Side-chain chemistry at the interface of a minibinder and an ImmA/IrrE family metallo-endopeptidase

A binder at this site must cover aromatic and aliphatic side chains on a set of strands while also accommodating the neighbouring loops, with their polar backbone groups and acidic residues. Burying the nonpolar surface is favourable, but any polar group that loses its water needs a new partner. The target is an ImmA/IrrE family metallo-endopeptidase from Eubacteriales, possibly a single domain of it, and the binder is a 73-residue protein that meets it with two helices. All structures and outcomes described here are predictions, and no binding has been measured.

Target sequence: MTRAEHEARRLLEQYGEHNPEILAERMGVRTILCDLPESVEGFYHCFRGHPIIYLADRLPPCRRRAVCGHELGHAVLHGDINSLLLEEGDERMEREADLFAAVLLLSEGHEDCCDVQSMVRETGLPEQTVRRVYDLL

Starting binder sequence: MNNKELINFLVHLMDSLRKKIKKLYKKKKKISKGNKEKIKKLDKRIKQLEEMLEFLKDQVEKILEEEEEEEEQ

The predicted pose of the binder on its target:
Amino acid sequence: MTRAEHEARRLLEQYGEHNPEILAERMGVRTILCDLPESVEGFYHCFRGHPIIYLADRLPPCRRRAVCGHELGHAVLHGDINSLLLEEGDERMEREADLFAAVLLLSEGHEDCCDVQSMVRETGLPEQTVRRVYDLL
Amino acid sequence: MNNKELINFLVHLMDSLRKKIKKLYKKKKKISKGNKEKIKKLDKRIKQLEEMLEFLKDQVEKILEEEEEEEEQ
């Protein structure tokens, strides 16, 4: 089990919450919904001890939760970065954040109508990542 | 977070973006012109950060205008 999977499951157990937007609040990570530029769905930034996640308010709820989970993954796993400033080639950090988000969103007890393709379509998370977590449920 | 703290937060983020954009332009100058995919990805990234800069500038201006209107009333 990777660190991303381990940390996501640990936080789920500790706080009892699958919704990343609510989980972030319980962890003391502020979330702000705003009218971000079309090319930016969200980002994480910590300044002088104030960790903040920004989310585009135009996003459908399921996509917004996935983006929030991704940014919260950065806050938990990568700590003192600004996600807007990540270098090209930091694909490992992006994959880890996506995996973190997938564990949060998919570890809720799933009903028969929630298949892999539906989750990929609604969340926008990579299919490979969603399938990995879905197969472990 | 009050408006003064928010403005400081946004200005700091804008400074960080400006520095990153300069770094990306320097990186772009060093890339071989035949590597069109790498240049295209870098241009897309630069445009994204420049759009974010303009958005942040507009947000700071809106906060300052709202404060001026409240003081005048």

In the starting model, the binder's first helix lays Phe9, His12 and Leu13 across the target's strands and presents Lys20 and Lys23 to target Glu87. The second helix sets Met52 and Phe55 against the region around target Leu36 and Pro37. Each variant is made from, and compared with, the current lead, which is initially this design.

1. Mutating binder lysine 20 to arginine and lysine 27 to arginine makes computed binding go up. In the first helix, Lys20 already rests against target Leu85 and forms a salt bridge with Glu87. Arg20 keeps these contacts, lies along Glu87 and adds a hydrogen bond to the Leu85 backbone, as its broad guanidinium group allows. Position 27 only grazes the target, at Glu88 before and Glu87 after. Elsewhere, binder His12 gains a hydrogen bond to target His45, Leu13 meets the same histidine, and Met52 reaches target Leu84. The mutations cannot be credited separately, and both pass into the current lead.

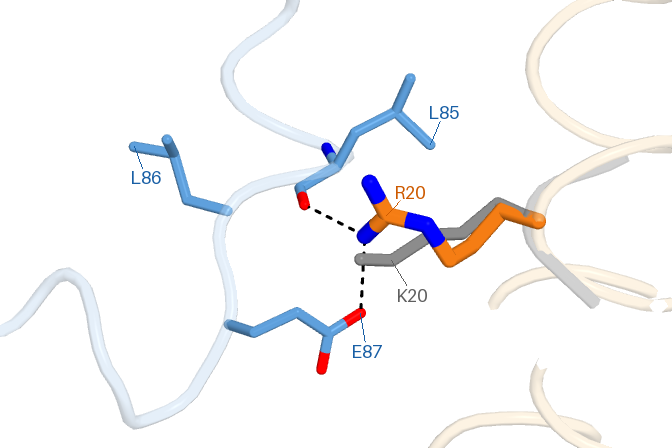
Lysine 20 to arginine, with the old side chain in gray, the new one in orange and target Leu85, Leu86 and Glu87 in blue. Here and below, any dashes link polar atoms that lie close in one sampled model; the text follows the consensus of the predictions, so the two can differ.

2. With glutamate 5 to arginine and leucine 10 to alanine, computed binding goes down sharply. These first-helix positions lose their faint contacts with target His50 and Tyr54, respectively. Binder Met1 also leaves target His50 and Ile52, and the hydrogen bond from His12 to target His45 disappears. The start of the helix may be seated less well, though either mutation could be responsible.

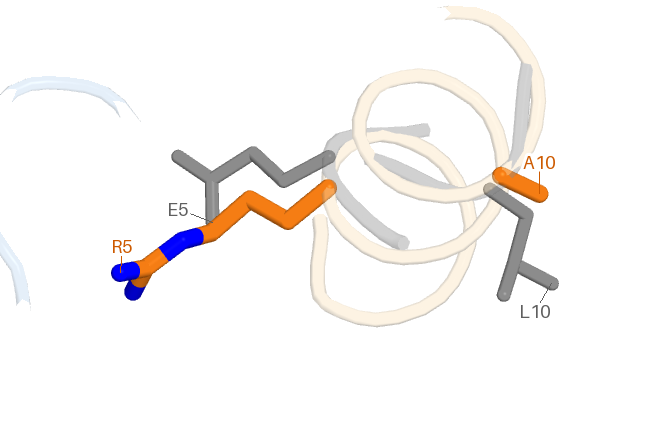
Glutamate 5 to arginine and leucine 10 to alanine, with the old binder laid onto the new pose and no target residue near enough to draw.

3. Leucine 10 to phenylalanine, paired with glutamine 48 to serine, sends computed binding down. Phe10 makes fuller contact with target Tyr54 than leucine does. In the second helix, Gln48 bonds to the backbone of target Ser39 and covers Val40, whereas the shorter serine bonds to Ser39 but leaves Val40. That loss may outweigh the aromatic contact, but the pairing leaves the cause open.

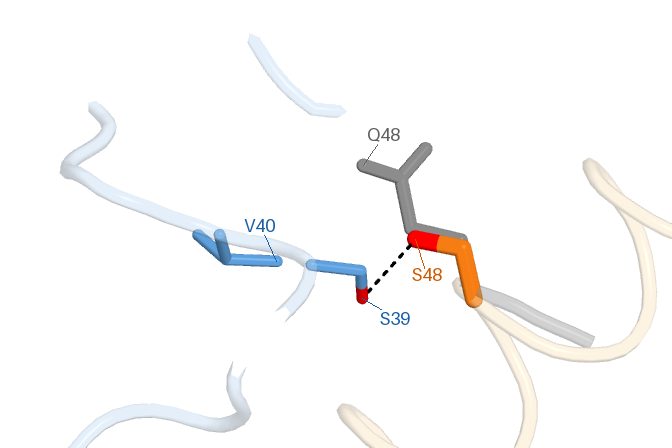
Glutamine 48 to serine, beside target Ser39 and Val40.

4. When arginine 45 becomes tryptophan, computed binding is essentially unchanged. From the second helix, Arg45 donates hydrogen bonds to the backbone of target Leu84 and Leu86. Tryptophan instead lays its ring against Leu86 and Glu87, and this broad contact plausibly compensates. Binder Phe9 gains target Cys46, while His12 loses its bond to His45 and Arg20 fits less closely against Glu87. The current lead retains arginine.

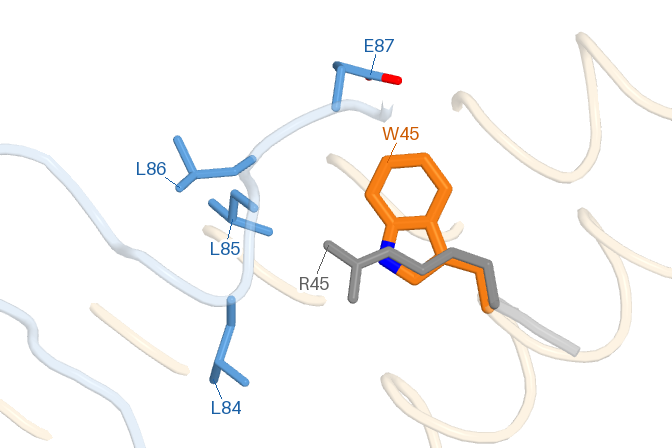
Arginine 45 to tryptophan, alongside target Leu84 to Glu87.

5. Phenylalanine 9 to tyrosine brings computed binding down. Phe9 sits among His45, Phe47 and Ile52 on the target's strands. Tyrosine gains a hydrogen bond to His45 but loses Ile52, while binder His12 gives up its own bond to His45 and Met1 loses its contacts. The added hydroxyl appears to pull the ring out of a better nonpolar fit.

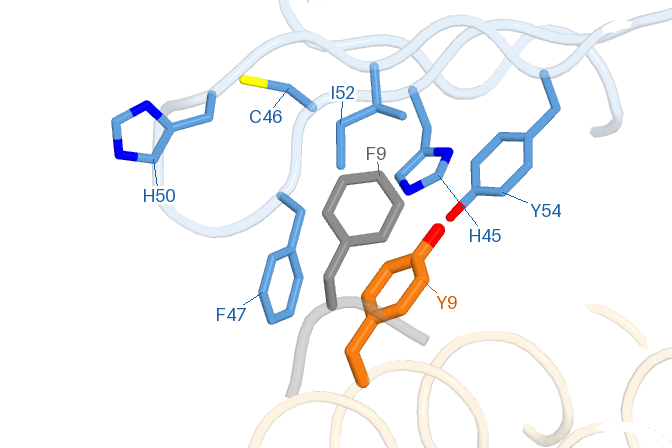
Phenylalanine 9 to tyrosine, among target residues including His45, Phe47 and Ile52.

6. On changing arginine 45 to lysine, computed binding goes down. Lysine preserves the charge and the hydrogen bond to the target Leu84 backbone, but not the bond to Leu86. Binder Leu49 gains contact with Leu84, while the Met1 contacts and the His12 hydrogen bond are lost. Positive charge alone evidently does not reproduce what arginine supplies.

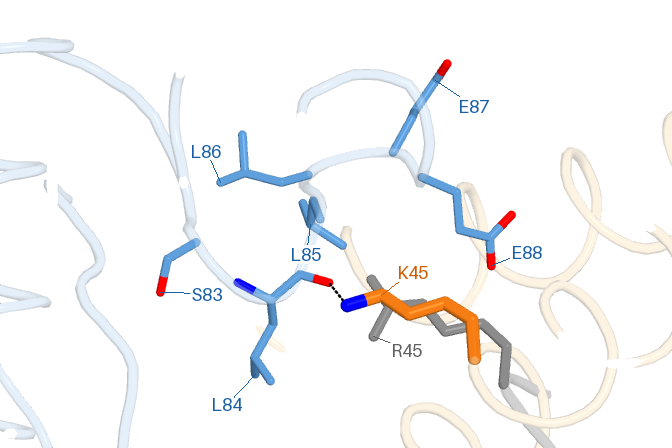
Arginine 45 to lysine, next to target Ser83 to Glu88.

7. Leucine 24 to glutamine leaves computed binding about level. Leu24, in the first helix, has no persistent target contact, whereas glutamine hydrogen-bonds to target Glu87. Binder Phe9 gains Cys46, but Arg20 loses some of its close fit to Glu87. An exposed bond to an already partnered carboxylate probably adds little, and the mutation is not kept.

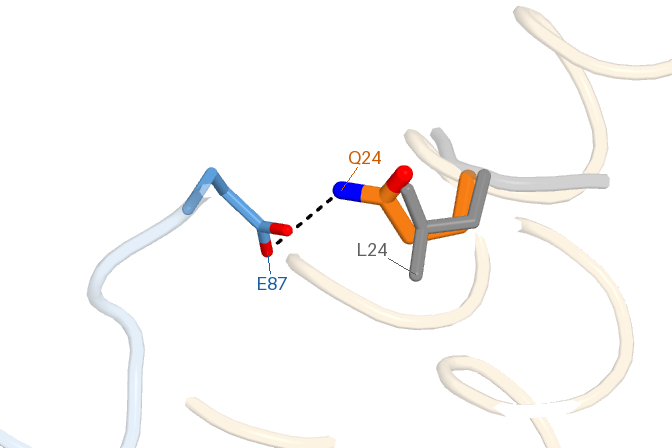
Leucine 24 to glutamine, near target Glu87.

8. Arginine 45 to glutamate drives computed binding far down. The complex can no longer be placed reliably, so no new contacts can be assigned. A carboxylate cannot donate hydrogen bonds to the backbone of target Leu84 and Leu86, and it would probably be repelled by nearby Glu87 and Glu88.

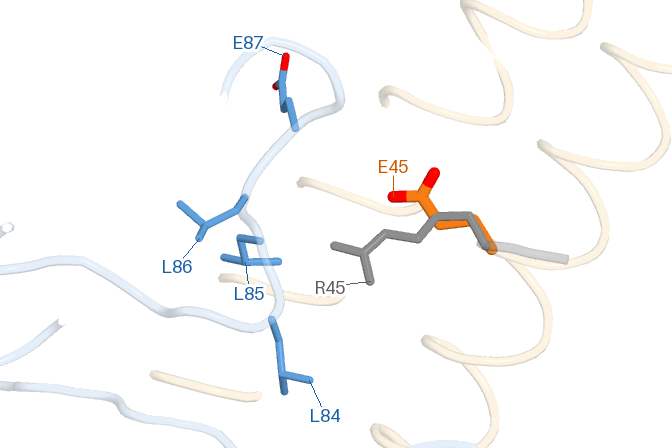
Arginine 45 to glutamate, shown with target Leu84 to Glu87.

9. With serine 16 mutated to glutamine, computed binding goes up. Ser16, midway along the first helix, scarcely reaches target Leu85. The longer glutamine lies against that leucine and hydrogen-bonds to target His45 and Asn82, although binder His12 loses its bond to His45. An amide that both donates and accepts seems well suited to spanning these partners, and Gln16 joins the current lead.

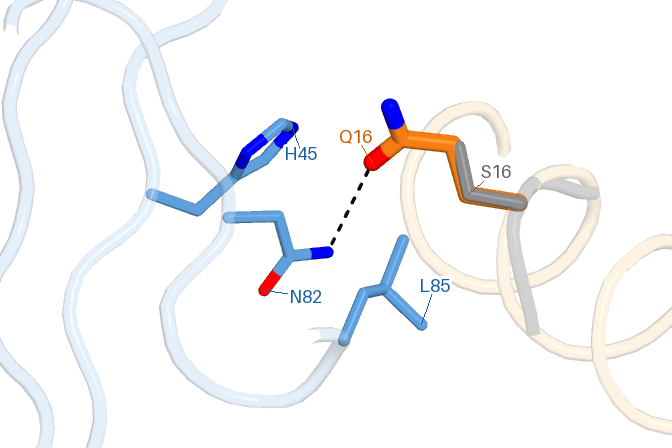
Serine 16 to glutamine, with target His45, Asn82 and Leu85.

10. Histidine 12 to asparagine takes computed binding down steeply. Both side chains contact target Phe47, but in the variant binder Gln16 loses its bond to Asn82, while Lys23 gains a salt bridge to Glu87. A small amide may be a poor substitute for a ring against Phe47, although the contacts only partly explain so large a fall.

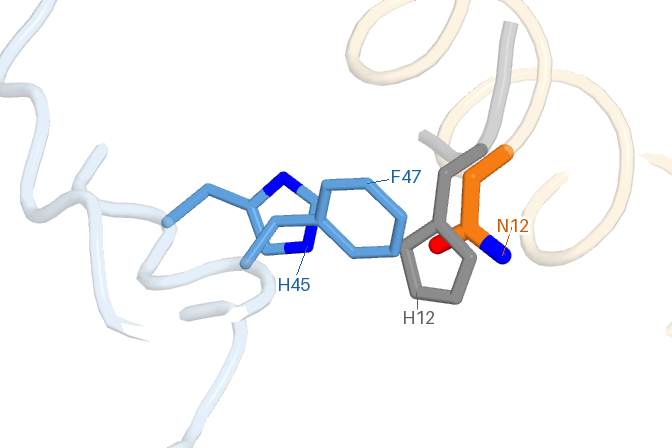
Histidine 12 to asparagine, beside target His45 and Phe47.

11. Arginine 45 to lysine, now in the presence of Gln16, makes computed binding go down. Here lysine keeps the bonds to the backbone of target Leu84 and Leu86, and binder Lys41 and Leu49 gain contact with Glu88 and Leu84, respectively. The contacts do not explain the decline. A broad, flat group, which arginine and tryptophan share, may fit this surface better than an amine.

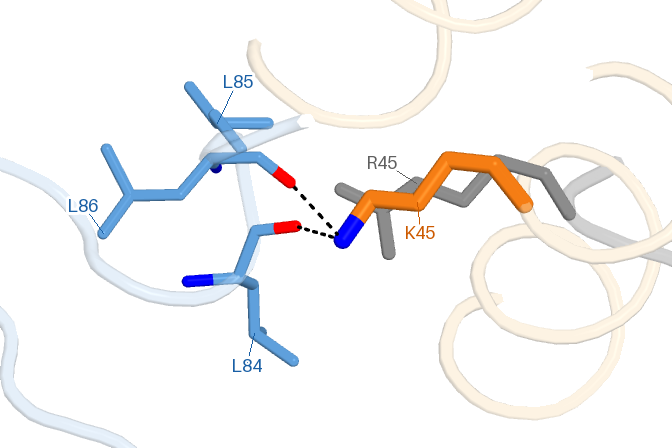
Arginine 45 to lysine, with target Leu84, Leu85 and Leu86.

12. After mutation of histidine 12 to tyrosine, computed binding goes down by a wide margin. Tyrosine fails to hold histidine's contact with target Phe47. Binder Met1 moves from His50 and Ile52 onto Phe47, and Phe9 loses Ile52. Taken with the asparagine result, this suggests that the position needs histidine's particular size and shape.

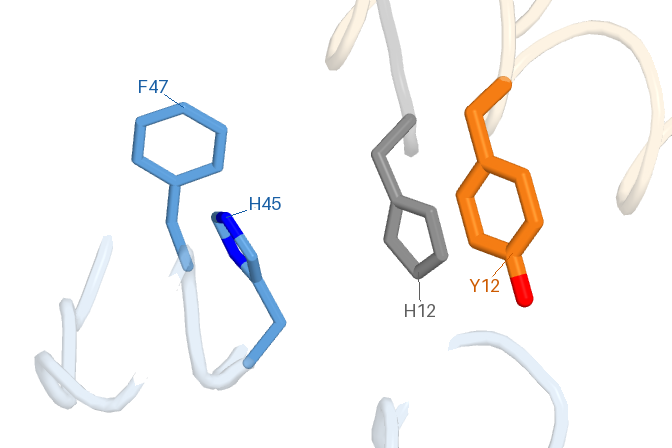
Histidine 12 to tyrosine, near target His45 and Phe47.

13. Methionine 52 to serine pushes computed binding a long way down. Met52 extends from the second helix into a hydrophobic cluster of target Leu36, Pro37, Val40, Phe43 and Leu84. Serine merely skims Pro37, Val40 and Leu84, probably leaving a cavity where the flexible nonpolar chain was buried.

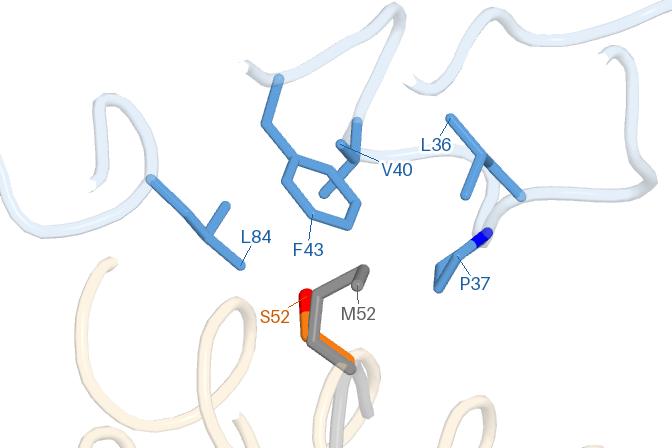
Methionine 52 to serine, amid target Leu36, Pro37, Val40, Phe43 and Leu84.

14. For leucine 10 to arginine, computed binding goes down. Either residue only brushes target Tyr54, so direct contacts offer little explanation. Binder Met52 loses target Val40 while Leu49 gains Leu84, which may reflect a small shift of the second helix.

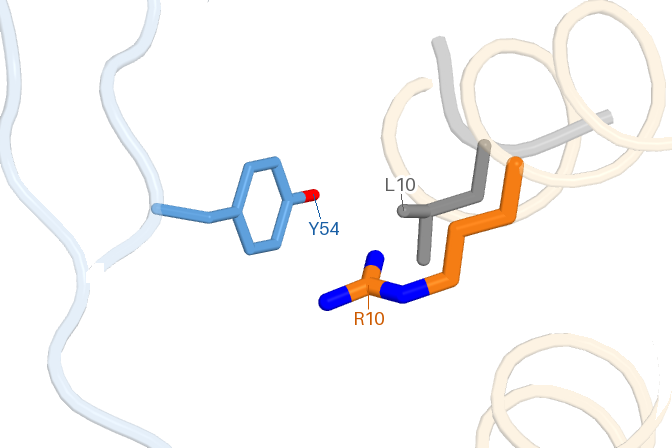
Leucine 10 to arginine, beside target Tyr54.

15. Replacing arginine 45 with leucine sends computed binding markedly down. Leucine cannot bond to the backbone of target Leu84 and Leu86 and, unlike tryptophan, finds no lasting contact in exchange. The disturbance appears to spread, since binder Gln16 loses its bonds to His45 and Asn82 and Met1 leaves Ile52.

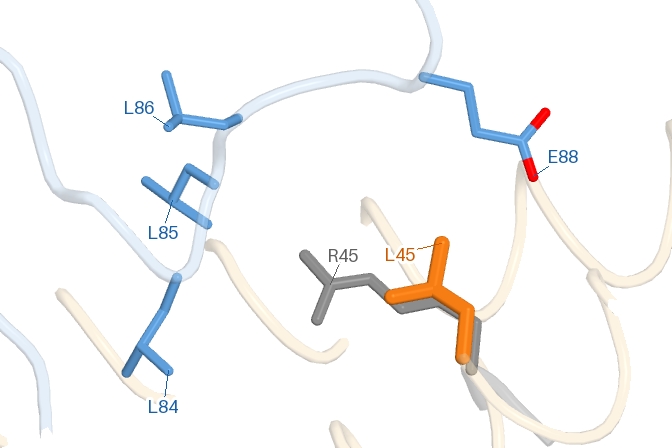
Arginine 45 to leucine, with target Leu84, Leu85, Leu86 and Glu88.

16. When glutamine 16 becomes tyrosine, computed binding goes down heavily. The ring lies against target His45 and Leu85 but forms neither of glutamine's hydrogen bonds, and binder Lys41 loses a salt bridge to Glu88. With serine apparently too short and tyrosine bulky and rigid, the position seems to need a polar group at just the right reach.

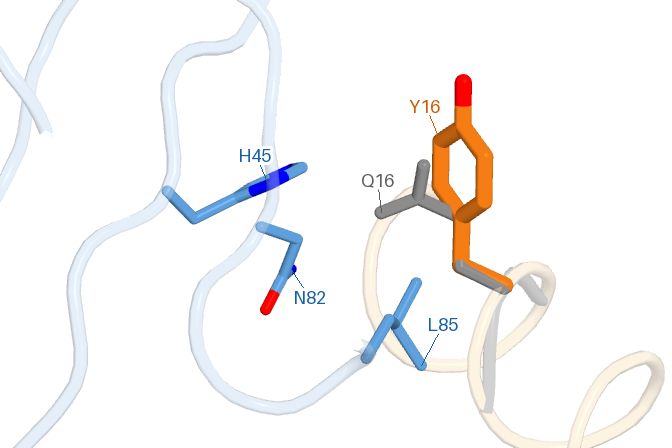
Glutamine 16 to tyrosine, with target His45, Asn82 and Leu85.

17. Asparagine 8 to alanine makes computed binding go up. Both residues make only glancing contact with target Phe47, so the contacts do not account for the gain. Alanine favours helix formation much more than asparagine does, and it may steady the segment carrying binder Phe9 and His12. The mutation enters the current lead.

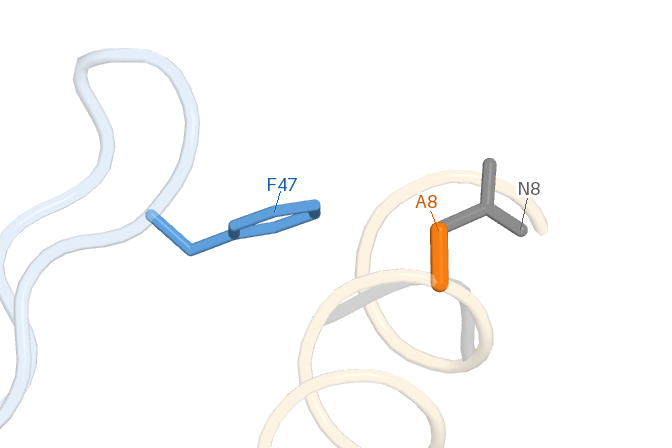
Asparagine 8 to alanine, near target Phe47.

The best design overall carries Ala8, Gln16, Arg20 and Arg27. Its computed binding is far above that of the starting design, and its interface is predicted with confidence. In this model, binder Arg27 also forms a salt bridge with target Glu87, and His12 again bonds to His45.

Final binder sequence: MNNKELIAFLVHLMDQLRKRIKKLYKRKKKISKGNKEKIKKLDKRIKQLEEMLEFLKDQVEKILEEEEEEEEQ

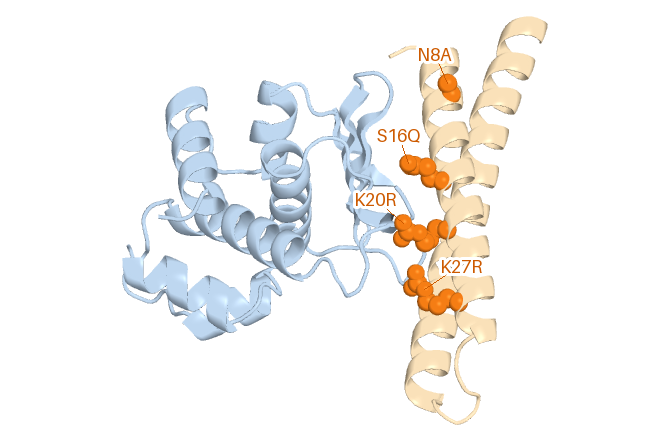
The whole final complex, with the target in pale blue, the binder in pale orange and the side chains that differ from the start as orange spheres.

Against this target, the predictions favour a nonpolar centre bordered by well-placed polar groups. Binder Phe9 and Leu13 cover the strands, His12 fits against target Phe47, and Met52 fills the cluster around Val40 and Phe43, with Phe55 alongside. Gln16 links target His45 and Asn82. Arginines at 20 and 45 bond to the backbone from target Leu84 to Leu86, although tryptophan does about as well at 45, and basic side chains complement Glu87 and Glu88. Alanine is preferred to asparagine at the peripheral position 8. The predictions disfavour tyrosine at 9, 12 or 16, asparagine at 12, arginine at 10, serine at 52, and lysine, leucine or glutamate at 45. They also suggest that a new hydrogen bond is worth little if it is exposed to solvent or costs a good nonpolar fit.